Interviewer: The target is a DUF721 domain-containing protein from Spirochaetia, possibly one domain of it: MKDKKPRLCKEGEPLEGRKVLDFVLRSLDIRTDNPKAAIGFEWQKIIGNRLYPHVKIVEIKGTTLVLRADHPSWAQIALMQQKKILALITKKYPSLGIKSIQMLSS

The starting binder is a nanobody, with both chains numbered sequentially: QVQLVESGGGLVQAGGSLRLSCAASGSISNILLEGWYRQAPGKQRELVAAISRRGNIAYADSVKGRFTLSRDNAKNTVYLQMNSLKPEDTAVYYCNVRAFFQYWGQGTQVTVSS

The two are predicted to dock like this:
């Protein structure tokens, strides 16, 4: 069952929970059917395990993905990876039309 | 600010039943999943059951056949019917909605006495 679907569960989710999530999501179509929810759900995979606890999506404003870091050092690290993050988002969620990242200073 | 509000928890004898409800205080757009997690003392929070917007439902193996998840779209409410309850089901139960943001309820205590 789960072996035909992408792994949407993040590292640290117990194995049983990952099986349940994979089953109910069943399809790669979430990016087509509900791209806003998909990018939120997959954020950990996009931003990486190191940044995920510290860099949150705030909103999508036009073609800009607005992020917030909990500390300026994490904001700097995320911005250093900005081109990689945008390339991944553009590839996986083209319908969102995201072209840039705005990092909010806290 | 949207809040998830759980109700229906409490104390019940083994073999009994409870029905948990979860309602959102406002609109949540772009819902992917709705469901329930639980956390027993000293254990990690674990997924109990989830339903997708396409209507696919799945359960953790430990509750399959005993628990039923359903959604009332008119009331924007998700229900967890828990039958044949066991002491092992004792936990705080959390409502969860995964959308653009992830939303959690405050939790409701379920205690199953032997």
């Amino acid at each position: 069952m789960k072996d035909k679907k992408p792994r949407l569960c993040k590292e640290g989710e117990p194995l049983e929970g990952r099986k349940v999530l994979d089953f109910v999501l069943r399809s790669l179509d979430i990016r087509t059917d509900n791209p806003k929810a998909a990018i939120g759900f997959e954020w950990q995979k996009i931003i990486g395990n190191r940044l995920y606890p510290h860099v949150k999506i705030v909103e999508i404003k036009g073609t800009t993905l607005v992020l917030r870091a909990d500390h300026p050092s994490w904001a700097q690290i995320a911005l250093m990876q900005q081109k990689k993050i945008l390339a991944l988002i553009t590839k996986k969620y083209p319908s969102l039309g995201i072209k840039s990242i705005q990092m909010l200073s806290s | 600010q949207v809040q998830l509000v759980e109700s229906g928890g409490g104390l019940v004898q083994a073999g009994g039943s409870l029905r948990l409800s979860c309602a959102a205080s406002g609109s949540i757009s772009n819902i992917l999943l709705e469901g329930w997690y639980r956390q027993a003392p000293g254990k990690q929070r674990e997924l109990v059951a989830a339903i997708s917007r396409r209507g696919n439902i799945a359960y953790a193996d430990s509750v399959k056949g005993r628990f039923t998840l359903s959604r009332d779209n008119a009331k924007n409410t998700v229900y967890l019917q828990m039958n044949s309850l066991k002491p092992e089901d004792t936990a705080v139960y959390y409502c969860n909605v995964r959308a653009f943001f992830q939303y959690w309820g405050q939790g409701t205590q379920v205690t199953v006495s032997s």

Designer: Every structure and binding outcome here is a computational prediction, with no assay behind it.

Interviewer: Binder residues L32 and R54 start without reliable contacts. Is predicted binding lower or higher after L32F and R54K?

Designer: Lower, so the starting sequence remains the working design. Neither version docks convincingly, so contacts cannot explain the drop.

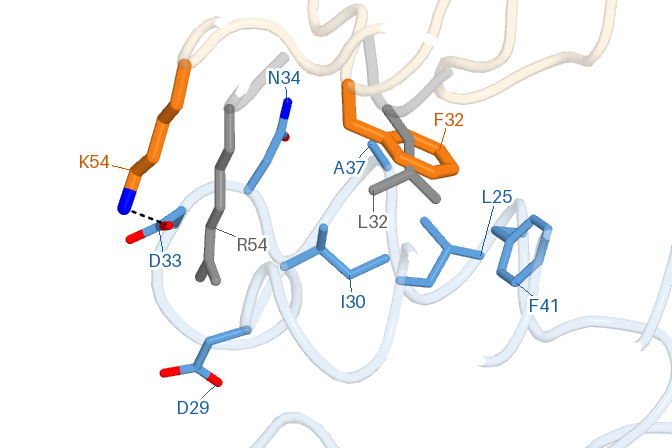
L32F and R54K near target I30, D33 and N34, with old side chains gray, new ones orange and target residues blue. These views use one predicted model apiece and draw its polar contacts as dashes; some don't hold up in repeat predictions, and the text doesn't count them.

Interviewer: Suppose S52N, R98F and F101Q are introduced, again at positions without dependable contacts. What happens to binding?

Designer: It is predicted to improve, and all three carry forward. A definite pose appears: binder N52 hydrogen-bonds to the backbone of target L28 and touches L28 and I30, F98 meets target L21 and L25, and Q101 meets target K56. Phenylalanine plausibly suits those helical leucines better than charged arginine, but no replacement is isolated.

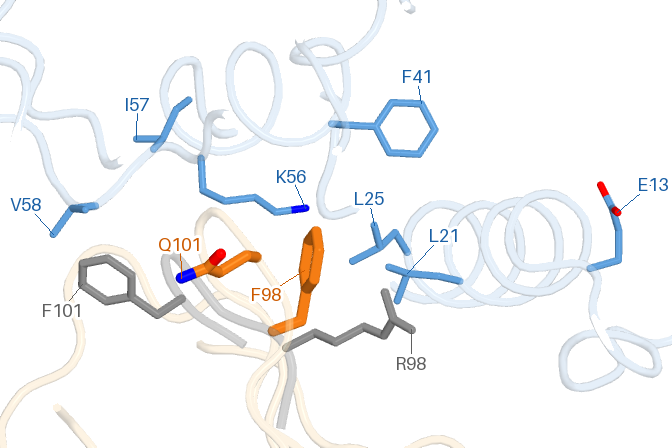
R98F and F101Q with target L21, L25 and K56.

Interviewer: Binder F100, in CDR3, lies against target K36, I39 and the strand from I57 to I60. Is the interaction likely to be reinforced by F100I?

Designer: No, it is predicted to be severely undermined, and F100 stays. The variant has no reliable placement, suggesting that this site needs a broad ring as well as hydrophobicity.

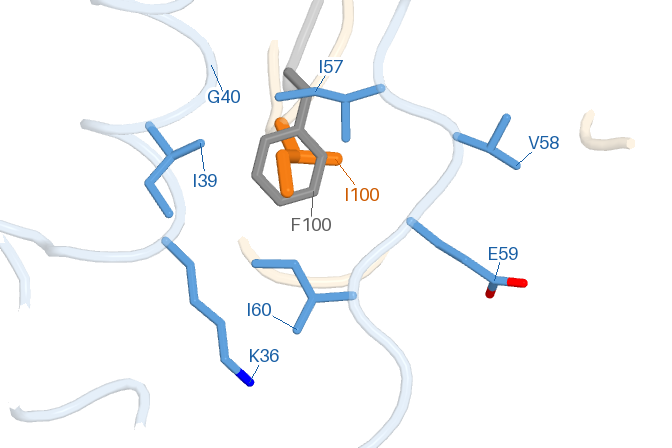
F100I with target K36, I39 and I57 to I60.

Interviewer: Binder N56 grazes target L28, F98 touches target L21 and L25, and Q101 touches target K56. Is modelled binding lower or higher after N56M, F98I and Q101V?

Designer: Much lower, and none is kept. The pose becomes uncertain. Losing the ring at 98 may matter, though the other replacements could contribute.

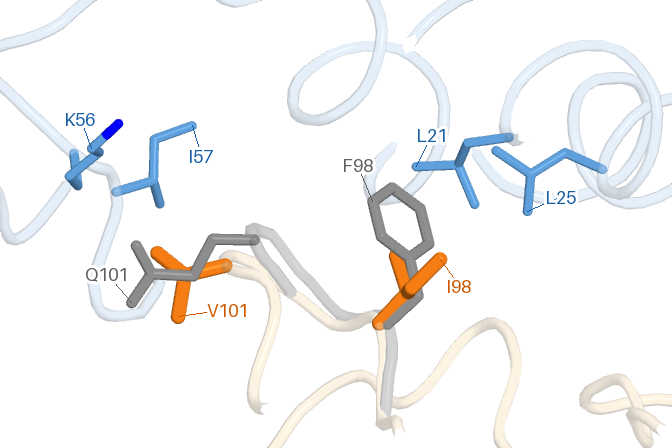
F98I and Q101V laid onto the earlier pose, with target L21, L25 and K56.

Interviewer: Binder N30 and N52 hydrogen-bond to the target backbone at K36 and L28 respectively, while F100 rests on the strand. What would N30L, N52D and F100Q do?

Designer: They are expected to weaken binding greatly and are dropped. No clear pose survives. Leucine has no hydrogen-bonding side chain, aspartate brings charge near nonpolar residues, and glutamine lacks the ring; any could be responsible.

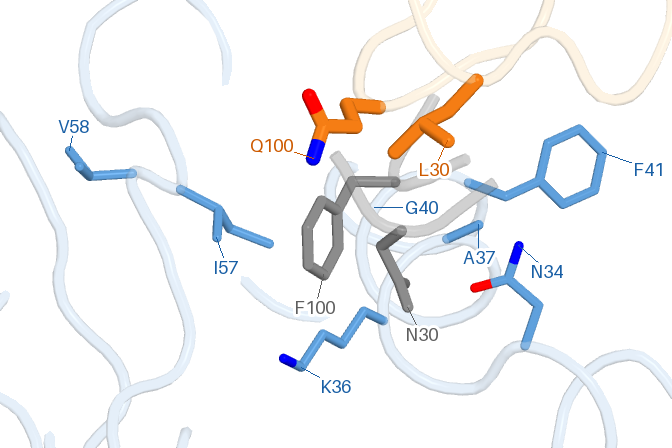
F100Q and N30L with target K36, G40 and I57.

Interviewer: Binder Q102 leans on target L21. Is Q102E likely to reinforce the interaction?

Designer: Yes, by the prediction, and it joins the working design. E102 only brushes target G17, R18 and L21. The pose shifts, giving binder Q101 a hydrogen bond to the backbone of target I57, while binder L32 leaves target I30. That bond, or attraction to the positive R18, may explain the gain.

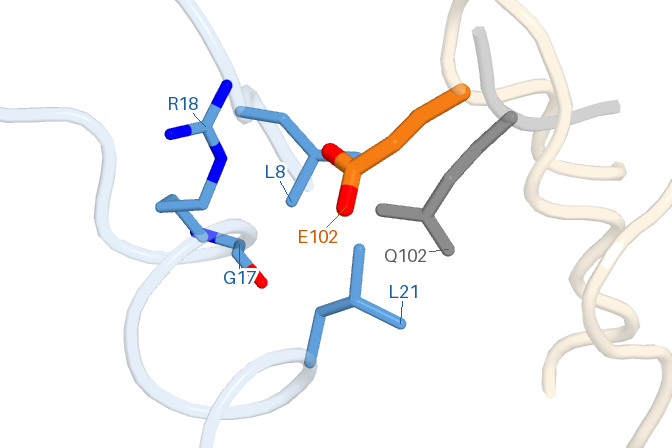
Q102E with target G17, R18 and L21.

Interviewer: In CDR1, S29 touches target E59 and N30 bonds to the backbone of target K36. Is predicted binding lower or higher after S29R and N30W?

Designer: Far lower, so both are discarded. The binder has no settled position, perhaps because two bulky side chains crowd this edge.

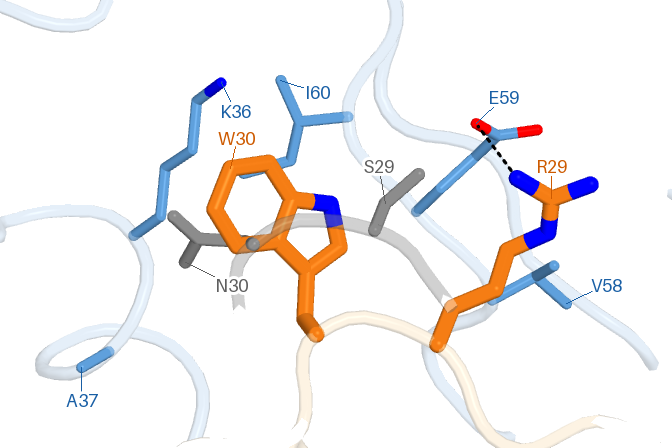
N30W and S29R with target K36 and E59.

Interviewer: Binder N52 now touches target I30, and E102 skims target G17, R18 and L21. Suppose N52Q and E102W are introduced?

Designer: Computed binding weakens sharply, and neither is retained. Docking is unreliable. The longer amide may fit poorly, or exchanging a negative charge for a large ring may be costly.

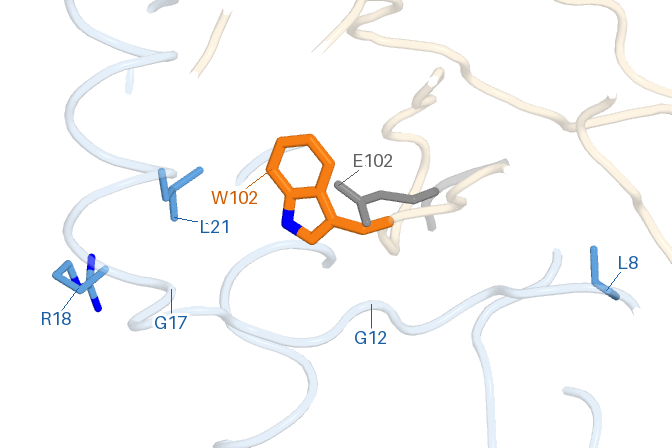
E102W with target G17, R18 and L21.

Interviewer: Binder N56 grazes target L28, F98 meets target L21 and F41, and F100 sits by target K36, I39 and the strand. Are N56R, F98M and F100T likely to reinforce the interaction?

Designer: No, the prediction is a large loss, and the working design stands. There is no trustworthy pose. Removing both CDR3 rings is a plausible cause, though N56R cannot be excluded.

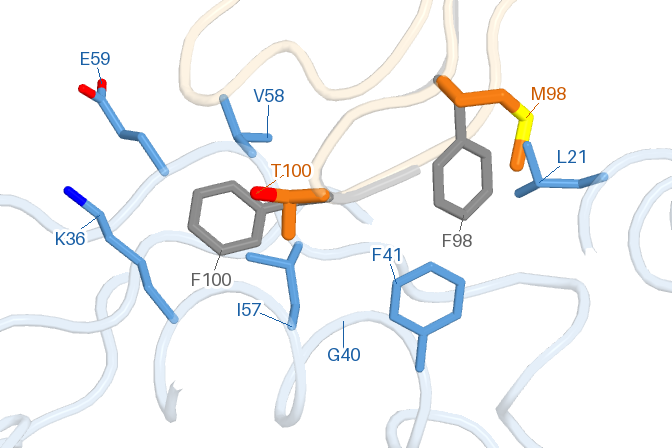
F100T and F98M laid onto the earlier pose, with target L21, F41 and I57.

Interviewer: Binder F100 still contacts target K36, I39, I57, E59 and I60. With E102 present, is predicted binding lower or higher after F100I alone?

Designer: Much lower again, so F100 remains. The pose is once more unresolved, suggesting that E102 cannot compensate for the missing ring.

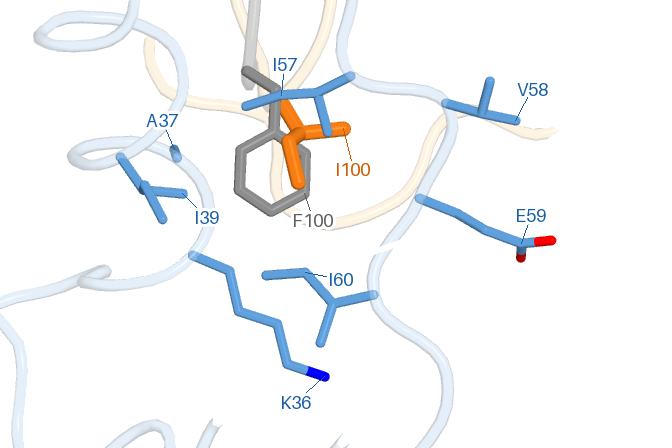
F100I with target K36, I39, I57 and I60.

Interviewer: Binder S29 touches target E59, L33 nestles among target V24, L25 and I30, and A58 meets target L28. What would happen with S29L, L33F and A58E?

Designer: Binding is expected to weaken greatly, and all are dropped. No convincing arrangement emerges. Phenylalanine might overfill the space at 33, or glutamate might sit badly against leucine; this step cannot separate the three replacements.

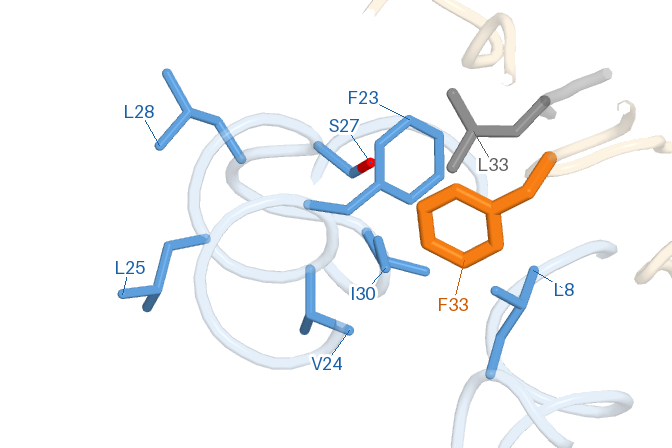
L33F with target V24, L25 and I30.

Interviewer: Binder S29 touches target E59, the binder's own I57 grazes target L28, and E102 skims target G17, R18 and L21. Are S29A, I57V and E102S likely to reinforce the interaction?

Designer: No, it is predicted to stay about as it is, and they are not adopted. In a shifted pose, A29 and V57 keep the same contacts, while S102 has no consistent partner. These positions seem to tolerate small side chains, and the charge at 102 appears dispensable.

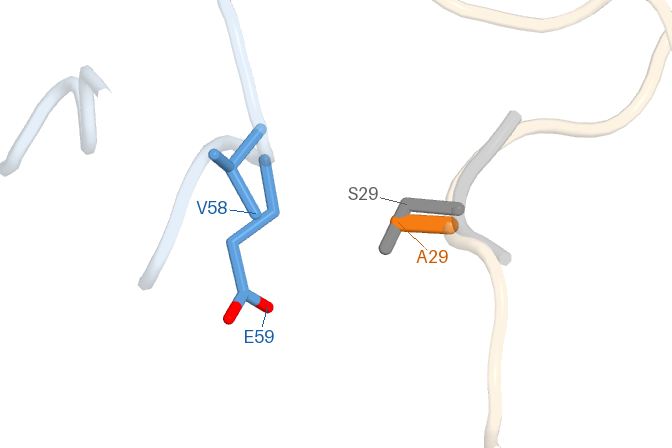
S29A with target V58 and E59.

Interviewer: Binder S29 meets target E59, L33 meets target V24, L25 and I30, and A50 just reaches target V24 and L28. Is modelled binding lower or higher after S29N, L33S and A50R?

Designer: Far lower, and none carries forward. The placement becomes doubtful. Removing leucine and adding a long, charged arginine could each spoil the fit to this nonpolar helix.

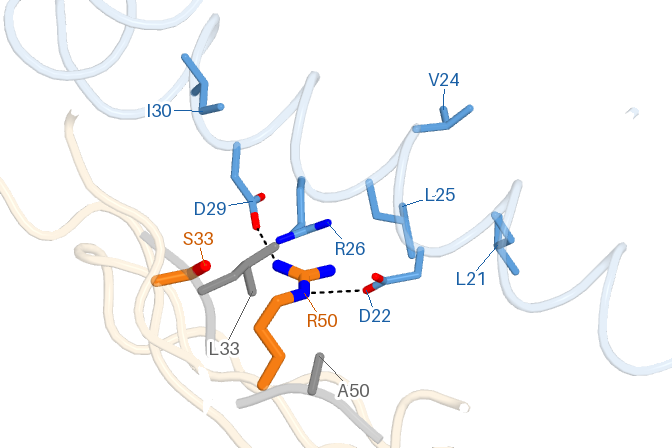
L33S and A50R with target V24, L25 and I30.

Interviewer: Binder I57 grazes target L28, and F98 rests against target L21 and F41. Suppose I57T and F98Y are introduced?

Designer: Predicted binding improves, and both enter the working design. T57 still grazes L28, and Y98 touches L21. As the pose adjusts, binder L32 regains target I30 and N52 recovers its bond to the backbone of target L28. The benefit may come from that reseating, which neither replacement can claim alone.

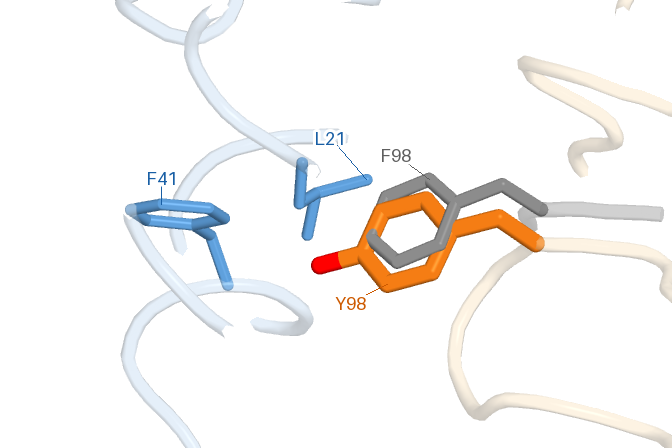
F98Y with target L21 and F41.

Interviewer: Binder L32, A58 and Y98 touch target I30, L28 and L21 respectively. Are L32F, A58F and Y98F likely to reinforce the interaction?

Designer: No, the prediction is essentially unchanged, so they are set aside. F32 reaches target N34, K36 and A37; F58 covers target L8, F23, V24 and L28; F98 meets target L21, L25, G40 and F41. The pose moves, bringing binder L47 onto target V20 and R54 into a salt bridge with target D33. However, binder N30 loses its backbone bond, S29 leaves target E59 and F100 leaves target I39. Gains and losses may cancel.

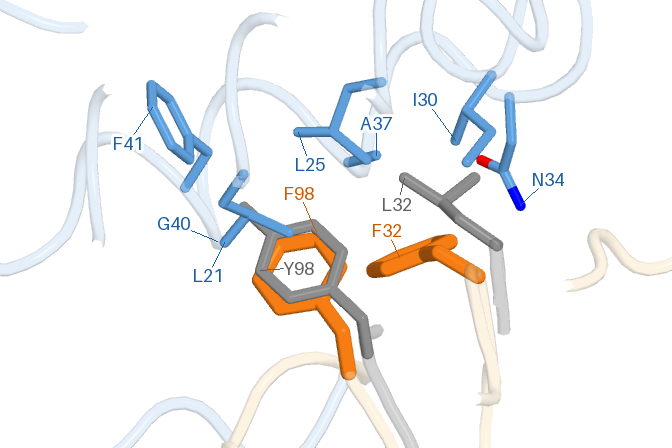
Y98F and L32F with target L21, N34, A37 and F41.

Interviewer: With binder L32 against target I30, is predicted binding lower or higher after L32F alone?

Designer: Lower, so L32 stays. F32 trades I30 for target N34, K36 and A37. In the shifted pose, binder R54 pairs with target D33, and F100 exchanges target I39 for G40. Binder N30 and Q101 both lose their hydrogen bonds to the target backbone, which may outweigh the new contacts.

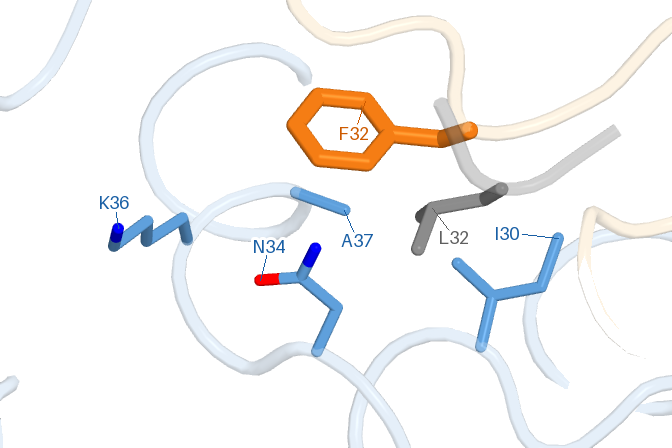
L32F with target I30, N34, K36 and A37.

Interviewer: Binder L32 touches target I30, A58 touches target L28, and E34 has no regular partner. What would L32F, E34M and A58F do?

Designer: Binding is predicted to improve greatly, and all three are kept. F32 holds target I30 while adding N34, K36 and A37, and F58 lies on target F23 and L28. The pose shifts: framework Y37 and L47 reach target V20, and binder R53 hydrogen-bonds to target N34. Binder N30 loses its backbone bond, and S29 and F100 stop pressing on target E59 and I39 respectively.

M34 has no lasting target contact either. Removing its charge may let the nanobody settle against the nonpolar helix. That remains an inference, since the earlier variant with both F32 and F58 also differs at 98.

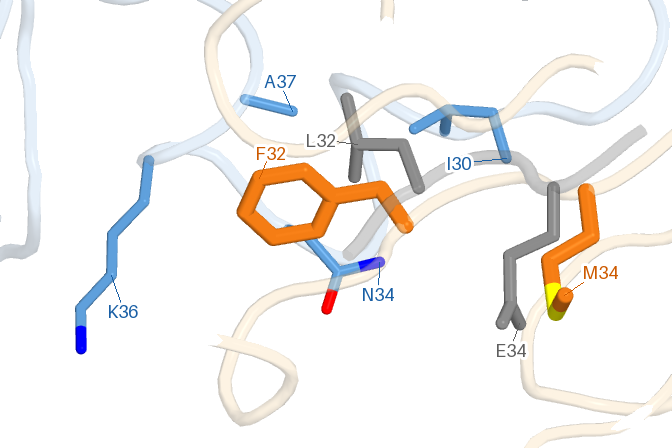
L32F and E34M with target I30, N34, K36 and A37.

Interviewer: Binder F100 now contacts target K36, G40 and I57 to I60. Is F100Y likely to reinforce the interaction?

Designer: No, it is predicted to be undermined, and F100 stays. Y100 loses target I60 but keeps the rest, while binder S29 gains a hydrogen bond to the backbone of target V58. The added hydroxyl probably suits this nonpolar site poorly.

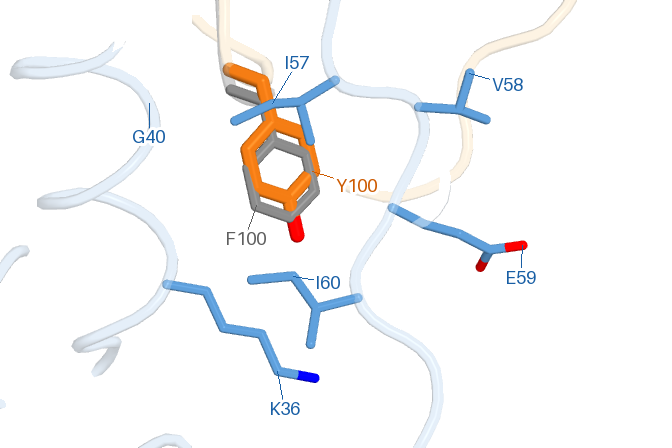
F100Y with target K36, G40 and I57 to I60.

Interviewer: Which design comes out best overall?

Designer: The one carrying L32F, E34M, S52N, I57T, A58F, R98Y, F101Q and Q102E, predicted to bind far better than the start and in a well-defined pose: QVQLVESGGGLVQAGGSLRLSCAASGSISNIFLMGWYRQAPGKQRELVAAINRRGNTFYADSVKGRFTLSRDNAKNTVYLQMNSLKPEDTAVYYCNVYAFQEYWGQGTQVTVSS

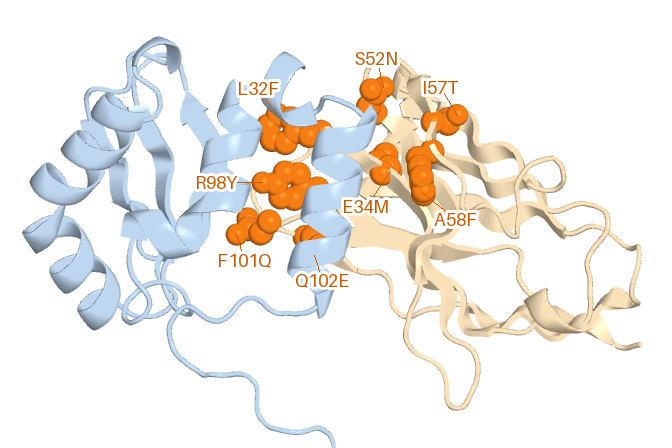
The final complex, with the target pale blue, the binder pale orange and side chains that differ from the start as orange spheres.

Interviewer: What does this target want from a binder?

Designer: The predictions most clearly favor phenylalanine at binder position 100, against the target strand from I57 to I60. They also favor largely nonpolar cover for the helices: Y98 on target L21, L25 and A37, L33 on target V24 and I30, and framework Y37 and L47 on target V20. F32 and F58 extend that cover, but bring a gain only in the variant with M34 and Y98.

Polar groups complete the modelled fit. Binder N52, Y98 and Q101 hydrogen-bond to the target backbone, S29 to target E59 and R53 to target N34, while R54 pairs with target D33.

The predictions argue against isoleucine or tyrosine at 100, and against L32F alone. Less certainly, because these replacements come in groups, they disfavor losing the ring at 98, replacing L33, adding bulk at 29 and 30, and putting charge at 50 or 58 beside the nonpolar helix.